The target was an SRPBCC family protein.

Target sequence: MPTRWYPVEAADDSLLTTASLYLTRSVDVPHPAEETWAALTDDSGPAHWTKGVKRLTWTSPRPFGVGTTREVETAGGFVLRERFYRWDEGHRKTFTVVASTRNLFRHLVEDYVVESTPDGSRLTWQWAGELNHPWSYLKPVLKRLVLEPTARSHIDGLPAHMAAKR

Starting nanobody (VHH), numbered sequentially along its chain: QVQLAESGGGLVQAGGSLRLSCAASGRTSSLHFMGWFRQAPGKERDFVAGINVLDGSAYYADSVKGRFTITRDNYKNTLYLQMDSLKPEDTAVYYCKGIYVEDDEVFGTDVWGQGTLVTVSS

Predicted complex (target, then binder):
């Protein structure tokens, strides 16, 4: 059967205030912020430590920046097309989803911030989403069974992944 | 838990200005975002402006860009909406919204104030 792509309406930072679903997680990394940033922007590395991601392919050439695109195959078997609308090299990147192989989200934005700390760095992930009708009726179930477990472990694999590279 | 209380609404002539305040109390360090929404009679509650508490960046609905300014005083934990060049179509009940995340949680929780009425006469 041919793969069907559904448009997802591009969003911006206002979604972080307006969306009905907001998720966040932070992890402390015992490595400098530059190394943490490199792990976030590696060619295929993020698929190895990010919970919920089966495969990740950057679809723009380097250097990355605003307008950079990538495709992410989720563990659920559907694909998201992402476009970055903020790129502060070494510190922050933010994308909006612009297409998906499943008509699940009306809007989806993810934001990643890397900060230096006395003992290394801290990665903070934020996720804001709005579900399409009729999936919005299943929001309580999706929150408990899918979103919460994923959010609690989404970035927690990063410190162990970085340690294993040594 | 966070509580919000709005003030500063009132009657103003078109072209005039008002400043709304939203005082946050409780565990205000758990706030991630704050914003203003408004609801005119017979209409849905619409987004007006928002601010990211973590980085201070502000966002506006197109209908208010250039006329309204959102700011936050971190010391007082108070959100402001400066409304200039007011029009009759700005008449609405204005609501303050916050999104906070409790310790060891991953989901944001919405909190709303009770609203403050702004009436703009022609």
């Amino acid at each position: 059967m041919p793969t069907r792509w559904y448009p997802v309406e591009a969003a911006d930072d206002s979604l972080l205030t307006t969306a009905s679903l907001y998720l966040t997680r932070s992890v402390d990394v015992p490595h400098p912020a530059e190394e943490t940033w490199a792990a976030l922007t590696d060619d295929s590395g993020p698929a190895h430590w990010t919970k919920g991601v089966k495969r990740l392919t950057w679809t723009s050439p380097r250097p990355f920046g605003v307008g950079t695109t990538r495709e992410v195959e989720t563990a659920g078997g559907f694909v998201l097309r992402e476009r970055f609308y903020r790129w502060d090299e070494g510190h922050r990147k933010t994308f909006t989803v612009v297409a998906s192989t499943r008509n699940l989200f009306r809007h989806l934005v993810e934001d990643y911030v890397v900060e230096s700390t006395p003992d290394g760095s801290r990665l903070t992930w934020q996720w804001a989403g709005e579900l399409n009708h009729p999936w919005s009726y299943l929001k309580p179930v999706l929150k408990r069974l899918v979103l919460e477990p994923t959010a609690r472990s989404h970035i927690d694999g990063l410190p162990a992944h970085m340690a294993a590279k040594r | 838990q966070v509580q919000l209380a709005e003030s500063g609404g009132g009657l103003v002539q078109a072209g005039g200005s008002l400043r709304l305040s939203c005082a946050a109390s409780g565990r205000t360090s758990s706030l991630h975002f704050m914003g203003w929404f408004r609801q005119a009679p017979g209409k849905e509650r619409d987004f007006v402006a928002g601010i990211n508490v973590l980085d201070g960046s502000a966002y506006y609905a197109d209908s208010v860009k250039g006329r309204f300014t959102i700011t936050r005083d971190n010391y007082k934990n108070t959100l402001y909406l400066q409304m200039d060049s007011l029009k009759p179509e700005d008449t609405a009940v204005y609501y303050c919204k916050g999104i906070y995340v409790e310790d060891d949680e991953v989901f944001g929780t919405d909190v709303w104030g009770q609203g403050t009425l702004v009436t703009v006469s022609s």

All structures and outcomes here are computed predictions, likely but not verified by measurement.

## Step 1: F107D

With F107D introduced in CDR3, the binder's predicted affinity fell below that of the starting design, which remained the reference. Phe107 had rested against target Leu23, Lys143, Leu147 and Glu148. Aspartate formed a salt bridge with Lys143, but left the leucines and brought a negative charge near Glu148. The bridge probably could not offset that repulsion and the missing ring.

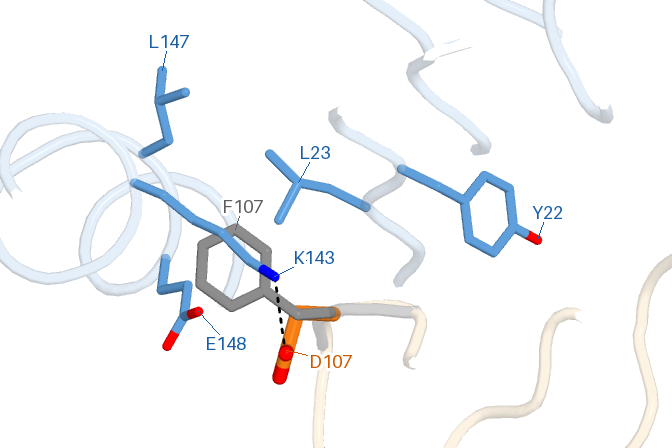
F107D beside target Leu23, Lys143, Leu147 and Glu148, with the old side chain gray, the new one orange and target residues blue. Here and below, any dashes link polar atoms that lie close in one sampled model; the discussion ignores those that don't recur across predictions.

## Step 2: V106L

For V106L in CDR3, the predicted outcome was a loss of affinity. Leucine kept valine's backbone hydrogen bond with target Thr24 and its contact with Ala151, but lay against Arg25 and Glu148 instead of Arg152. Target Arg152 also lost its hydrogen bond to the backbone of binder Asp104 and its salt bridge with binder Glu105, suggesting that the longer side chain disturbed the loop.

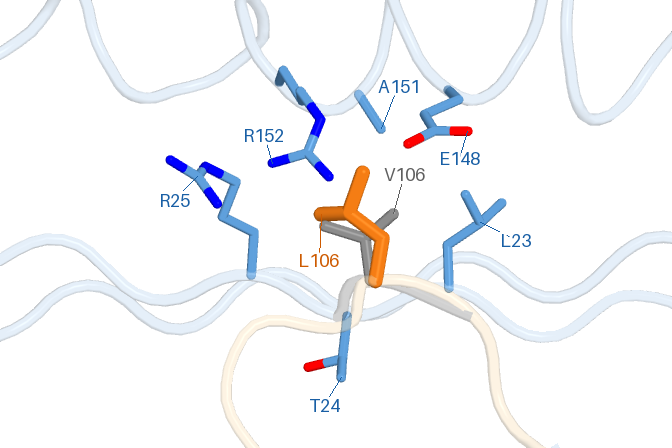
V106L with target Thr24, Arg25, Glu148, Ala151 and Arg152.

## Step 3: Y59W

Y59W in the binder's CDR2 left modelled binding about level with the reference and was not kept. Tryptophan preserved tyrosine's packing against target Asp13 and Ser14 and reached Thr17, but gave up the hydrogen bond to Asp13. The broader ring may have roughly repaid that loss.

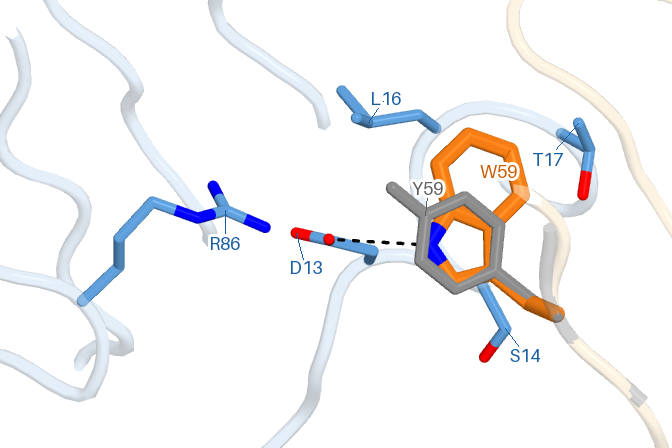
Y59W with target Asp13, Ser14 and Thr17.

## Step 4: F107Y

With F107Y introduced, predicted affinity held about steady, and the reference stood. Tyrosine stayed against target Lys143 and Glu148 but no longer met Leu23 or Leu147. Aspartate had lost the same leucine contacts and fared worse, so an uncharged aromatic ring seemed to matter more than those particular contacts.

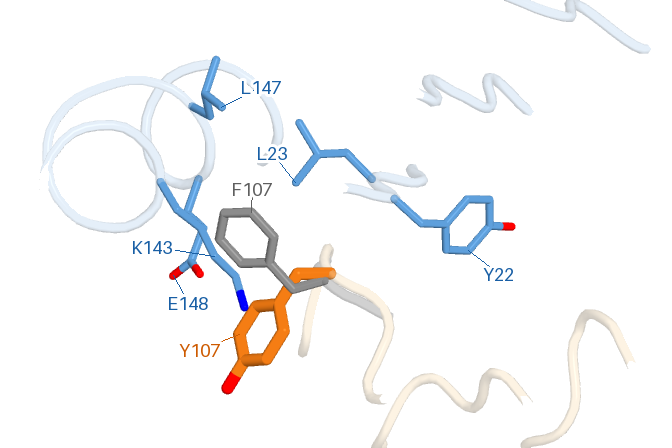
F107Y with target Leu23, Lys143, Leu147 and Glu148.

## Step 5: F33R

For F33R in CDR1, the predicted outcome was a gain of affinity, and this design became the reference. Arginine retained phenylalanine's packing against target Leu16 and Tyr22 and added a hydrogen bond to Gln126, while binder Tyr59 gained one to target Thr17. A long stem with a polar tip can both pack and hydrogen-bond, which apparently outweighed the nearby like charge of target Arg92.

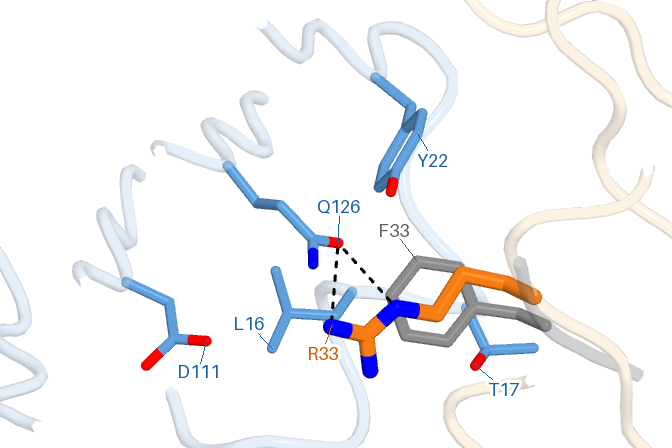
F33R with target Leu16, Tyr22 and Gln126.

## Step 6: R33Y and I99L

R33Y in CDR1 and I99L in CDR3 together lowered modelled binding relative to the reference. Tyr33 kept arginine's contacts with target Leu16, Tyr22 and Gln126, including the hydrogen bond. Leu99 still met target Tyr22 but lost isoleucine's contact with Thr17. Binder His32 also left target Tyr22, and binder Tyr59 lost its bond to Thr17. The fit appeared looser, although neither swap could be blamed alone.

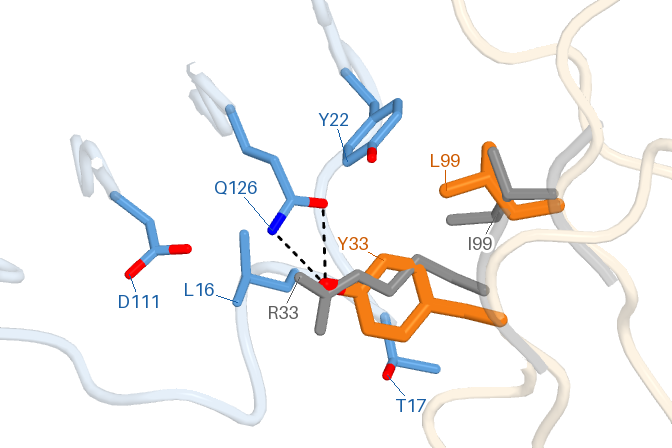
R33Y and I99L with target Leu16, Thr17, Tyr22 and Gln126.

## Step 7: G35Q

With G35Q introduced in CDR1, predicted affinity fell sharply. Gly35 had only grazed target Thr17, and the variant could not be placed reliably on the target. Glycine has no side chain, so there may have been no room for glutamine.

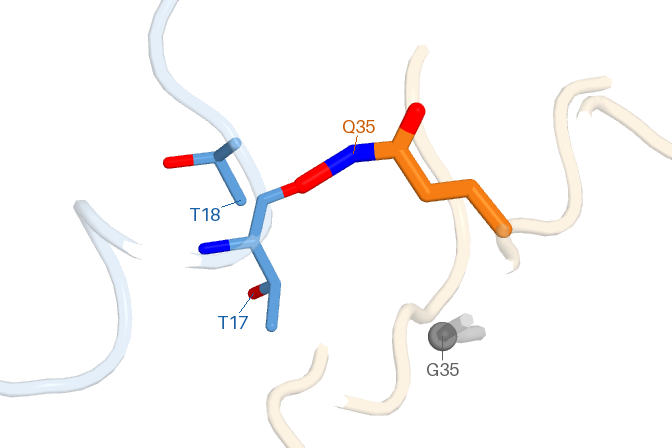
G35Q with target Thr17 and Thr18.

## Step 8: G35H

For G35H, the predicted outcome was a large loss of affinity. No dependable binding arrangement emerged, leaving the new contacts unknown. A rigid ring fared as poorly as a flexible amide, consistent with limited space near target Thr17.

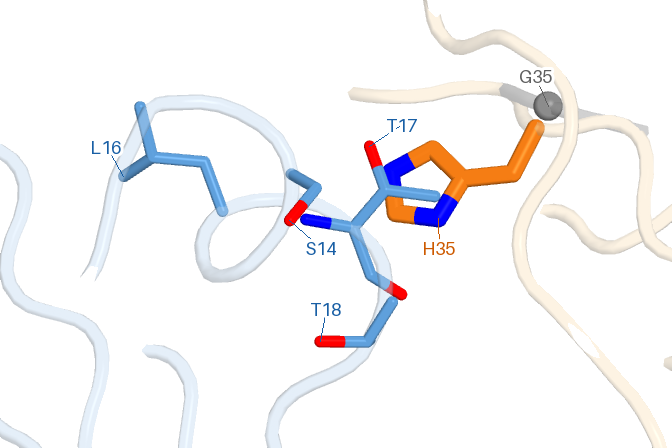
G35H laid onto the reference pose, with target Leu16, Thr17 and Thr18.

## Step 9: Y59K and G108P

Y59K in CDR2 and G108P in CDR3 put modelled binding far below the reference, with the binder's placement uncertain. Tyr59 had covered target Asp13, Ser14 and Thr17, hydrogen-bonding to the last, and Gly108 had made a backbone hydrogen bond with target Tyr22. Proline lacks an amide hydrogen and restricts the backbone, so it may have broken that pairing, but its effect could not be separated from lysine's.

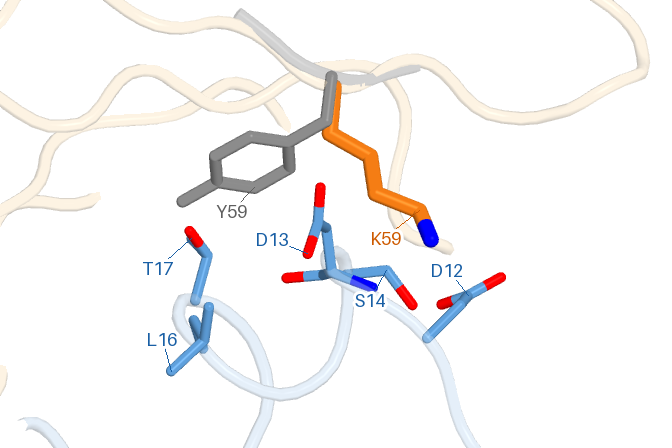
Y59K laid onto the reference pose, with target Asp13, Ser14 and Thr17.

## Step 10: G35A and V106E

With G35A and V106E introduced, predicted affinity dropped steeply, and the modelled complex was unreliable. Alanine added a methyl group near target Thr17. Glutamate replaced a valine that had packed against target Ala151 and Arg152, not far from Glu148. Crowding at the first site, an unsuitable charge at the second, or both could have been responsible.

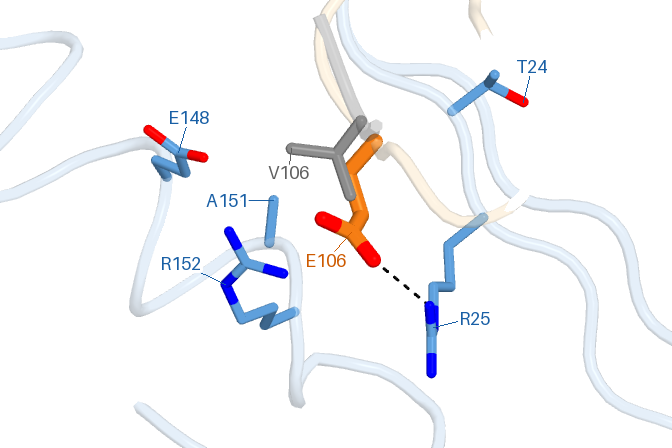
V106E with target Thr24, Glu148, Ala151 and Arg152.

## Step 11: G50L and Y59D

For G50L with Y59D, both in CDR2, the predicted outcome was a large loss of affinity. The variant gave no trustworthy contacts to inspect. Leucine added bulk where Gly50 had just brushed target Thr17, and aspartate put a negative charge where the tyrosine ring had met target Asp13. Either change might have been harmful.

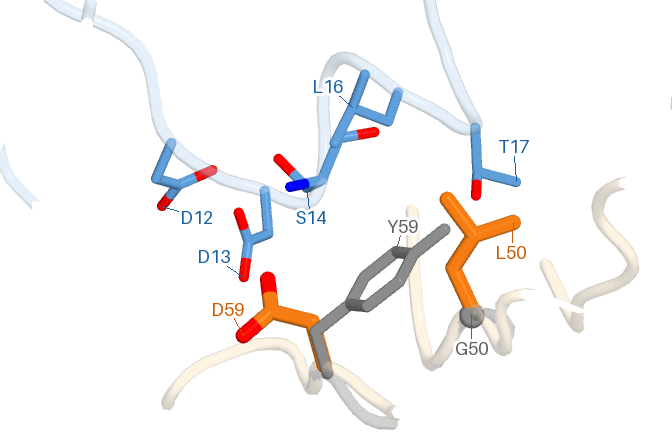
G50L and Y59D laid onto the reference pose, with target Asp12, Asp13, Ser14 and Thr17.

## Step 12: D55T and Y59M

D55T and Y59M in the binder's CDR2 sent modelled binding far below the reference and left the pose in doubt. Asp55 had been in only marginal contact with target Arg92, whereas Tyr59 had lain along target Asp13, Ser14 and Thr17. Removing the ring or the complementary charge may have mattered, but the contacts did not explain the size of the drop.

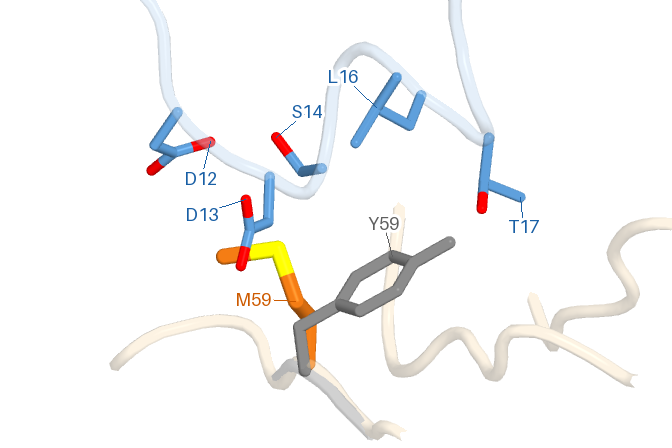
Y59M laid onto the reference pose, with target Asp13, Ser14 and Thr17.

## Step 13: H32K and D110F

With H32K introduced in CDR1 and D110F in CDR3, predicted affinity rose, and both joined F33R in the reference. Lys32 reached target Thr24 as well as Tyr22, which histidine had already touched. Asp110 had made no lasting contact, whereas Phe110 settled against target Ser20 and Tyr22.

Elsewhere, binder Arg33 exchanged its hydrogen bond to target Gln126 for bonds to Thr17 and the Leu16 backbone. Binder Ser57 gained a bond to target Arg92, and binder Tyr59 lost its bond to Thr17. Fuller packing around Tyr22 plausibly helped, though the credit belonged to the swaps jointly.

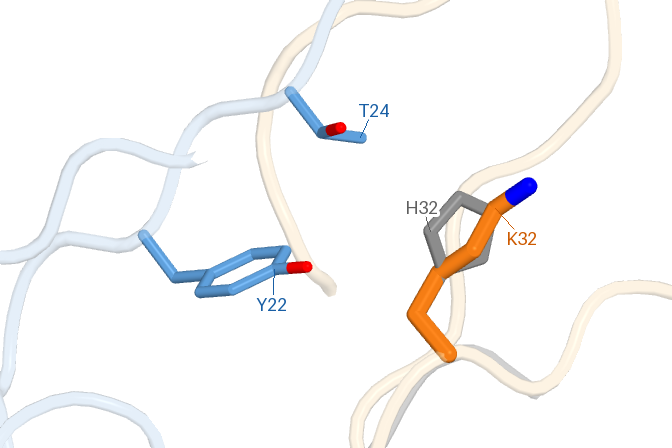
H32K with target Tyr22 and Thr24.

## Step 14: K32Y and Y59R

For K32Y with Y59R, the predicted outcome was a loss of affinity. Tyr32 met target Tyr22 and Thr24 as lysine had, but binder Val101 lost contact with Tyr22. Arg59 stayed against target Asp13 and Ser14 while losing the packing and hydrogen bond that Tyr59 made with Asp12 in this reference. Either disturbance could have accounted for the decline.

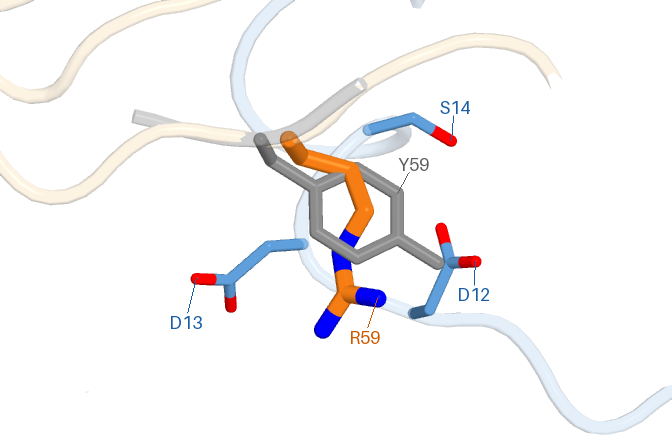
Y59R with target Asp12, Asp13 and Ser14.

## Step 15: F110L

F110L in the binder's CDR3 reduced modelled binding relative to the reference. Leucine only skimmed target Ala19 and Ser20, where phenylalanine had packed against Ser20 and Tyr22. The hydrogen bonds from binder Arg33 to target Leu16 and from binder Ser57 to target Arg92 also disappeared. This single swap suggested that the ring's reach and flat shape mattered beyond hydrophobicity alone.

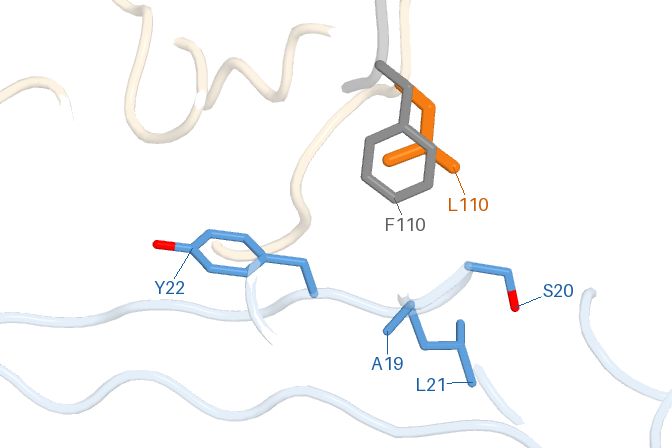
F110L with target Ala19, Ser20 and Tyr22.

## Step 16: G50Y

With G50Y introduced in CDR2, predicted affinity fell greatly. Glycine had scarcely reached target Thr17, whereas tyrosine lay against Asp13, Ser14 and Thr17 and hydrogen-bonded to Asp13. Binder Arg33 regained its bond to target Gln126, but framework Phe47 lost contact with Thr17. The contacts alone did not explain so large a fall, which may have reflected crowding against the target helix.

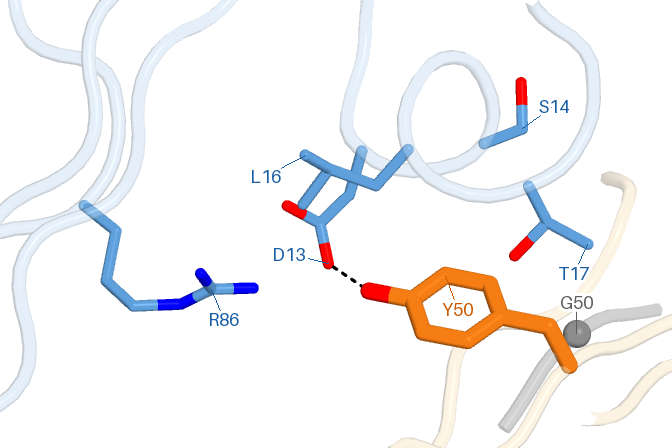
G50Y with target Asp13, Ser14 and Thr17.

## The resulting design

The best design overall came from step 13 and carried H32K, F33R and D110F. It was predicted to bind better than the starting nanobody, and its interface was modelled with confidence.

Final sequence: QVQLAESGGGLVQAGGSLRLSCAASGRTSSLKRMGWFRQAPGKERDFVAGINVLDGSAYYADSVKGRFTITRDNYKNTLYLQMDSLKPEDTAVYYCKGIYVEDDEVFGTFVWGQGTLVTVSS

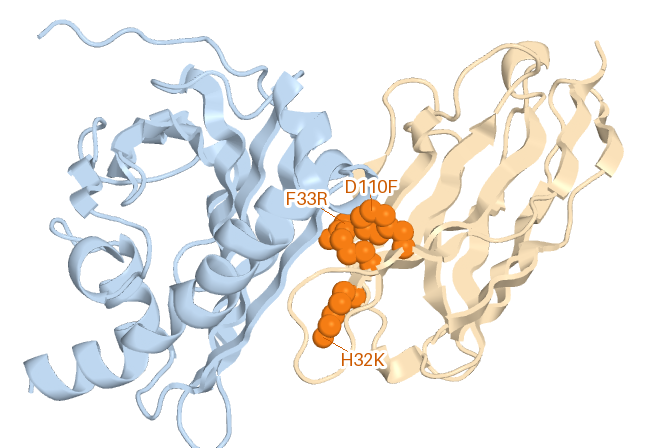
The whole final complex, with the target pale blue, the binder pale orange and the side chains changed by H32K, F33R and D110F as orange spheres.

## What the predictions favored

The predictions favored a CDR3 that paired with the target strand, the backbones of binder Val106 and Gly108 bonding to target Thr24 and Tyr22. Compact valine suited position 106, and aromatic rings suited 107 and 110. Binder Lys32, Arg33, Ile99, Val101 and Phe110 surrounded target Tyr22, with position 33 best served by a long side chain that also donated hydrogen bonds.

Along the target helix from Asp13 to Thr18, the favored design used framework Phe37 and Phe47, a hydrogen bond from Lys97, an aromatic residue at 59, and glycine at 35 and 50. Binder Asp55 and Ser57 supplied polar partners for target Arg92, as the Asp104 backbone and Glu105 did for target Arg152.

The predictions argued most strongly against bulk at binder positions 35 and 50, and also against leucine at 106 or 110 and aspartate at 107. Proline at 108 and nonaromatic residues at 59 looked risky, but were tried only alongside other swaps.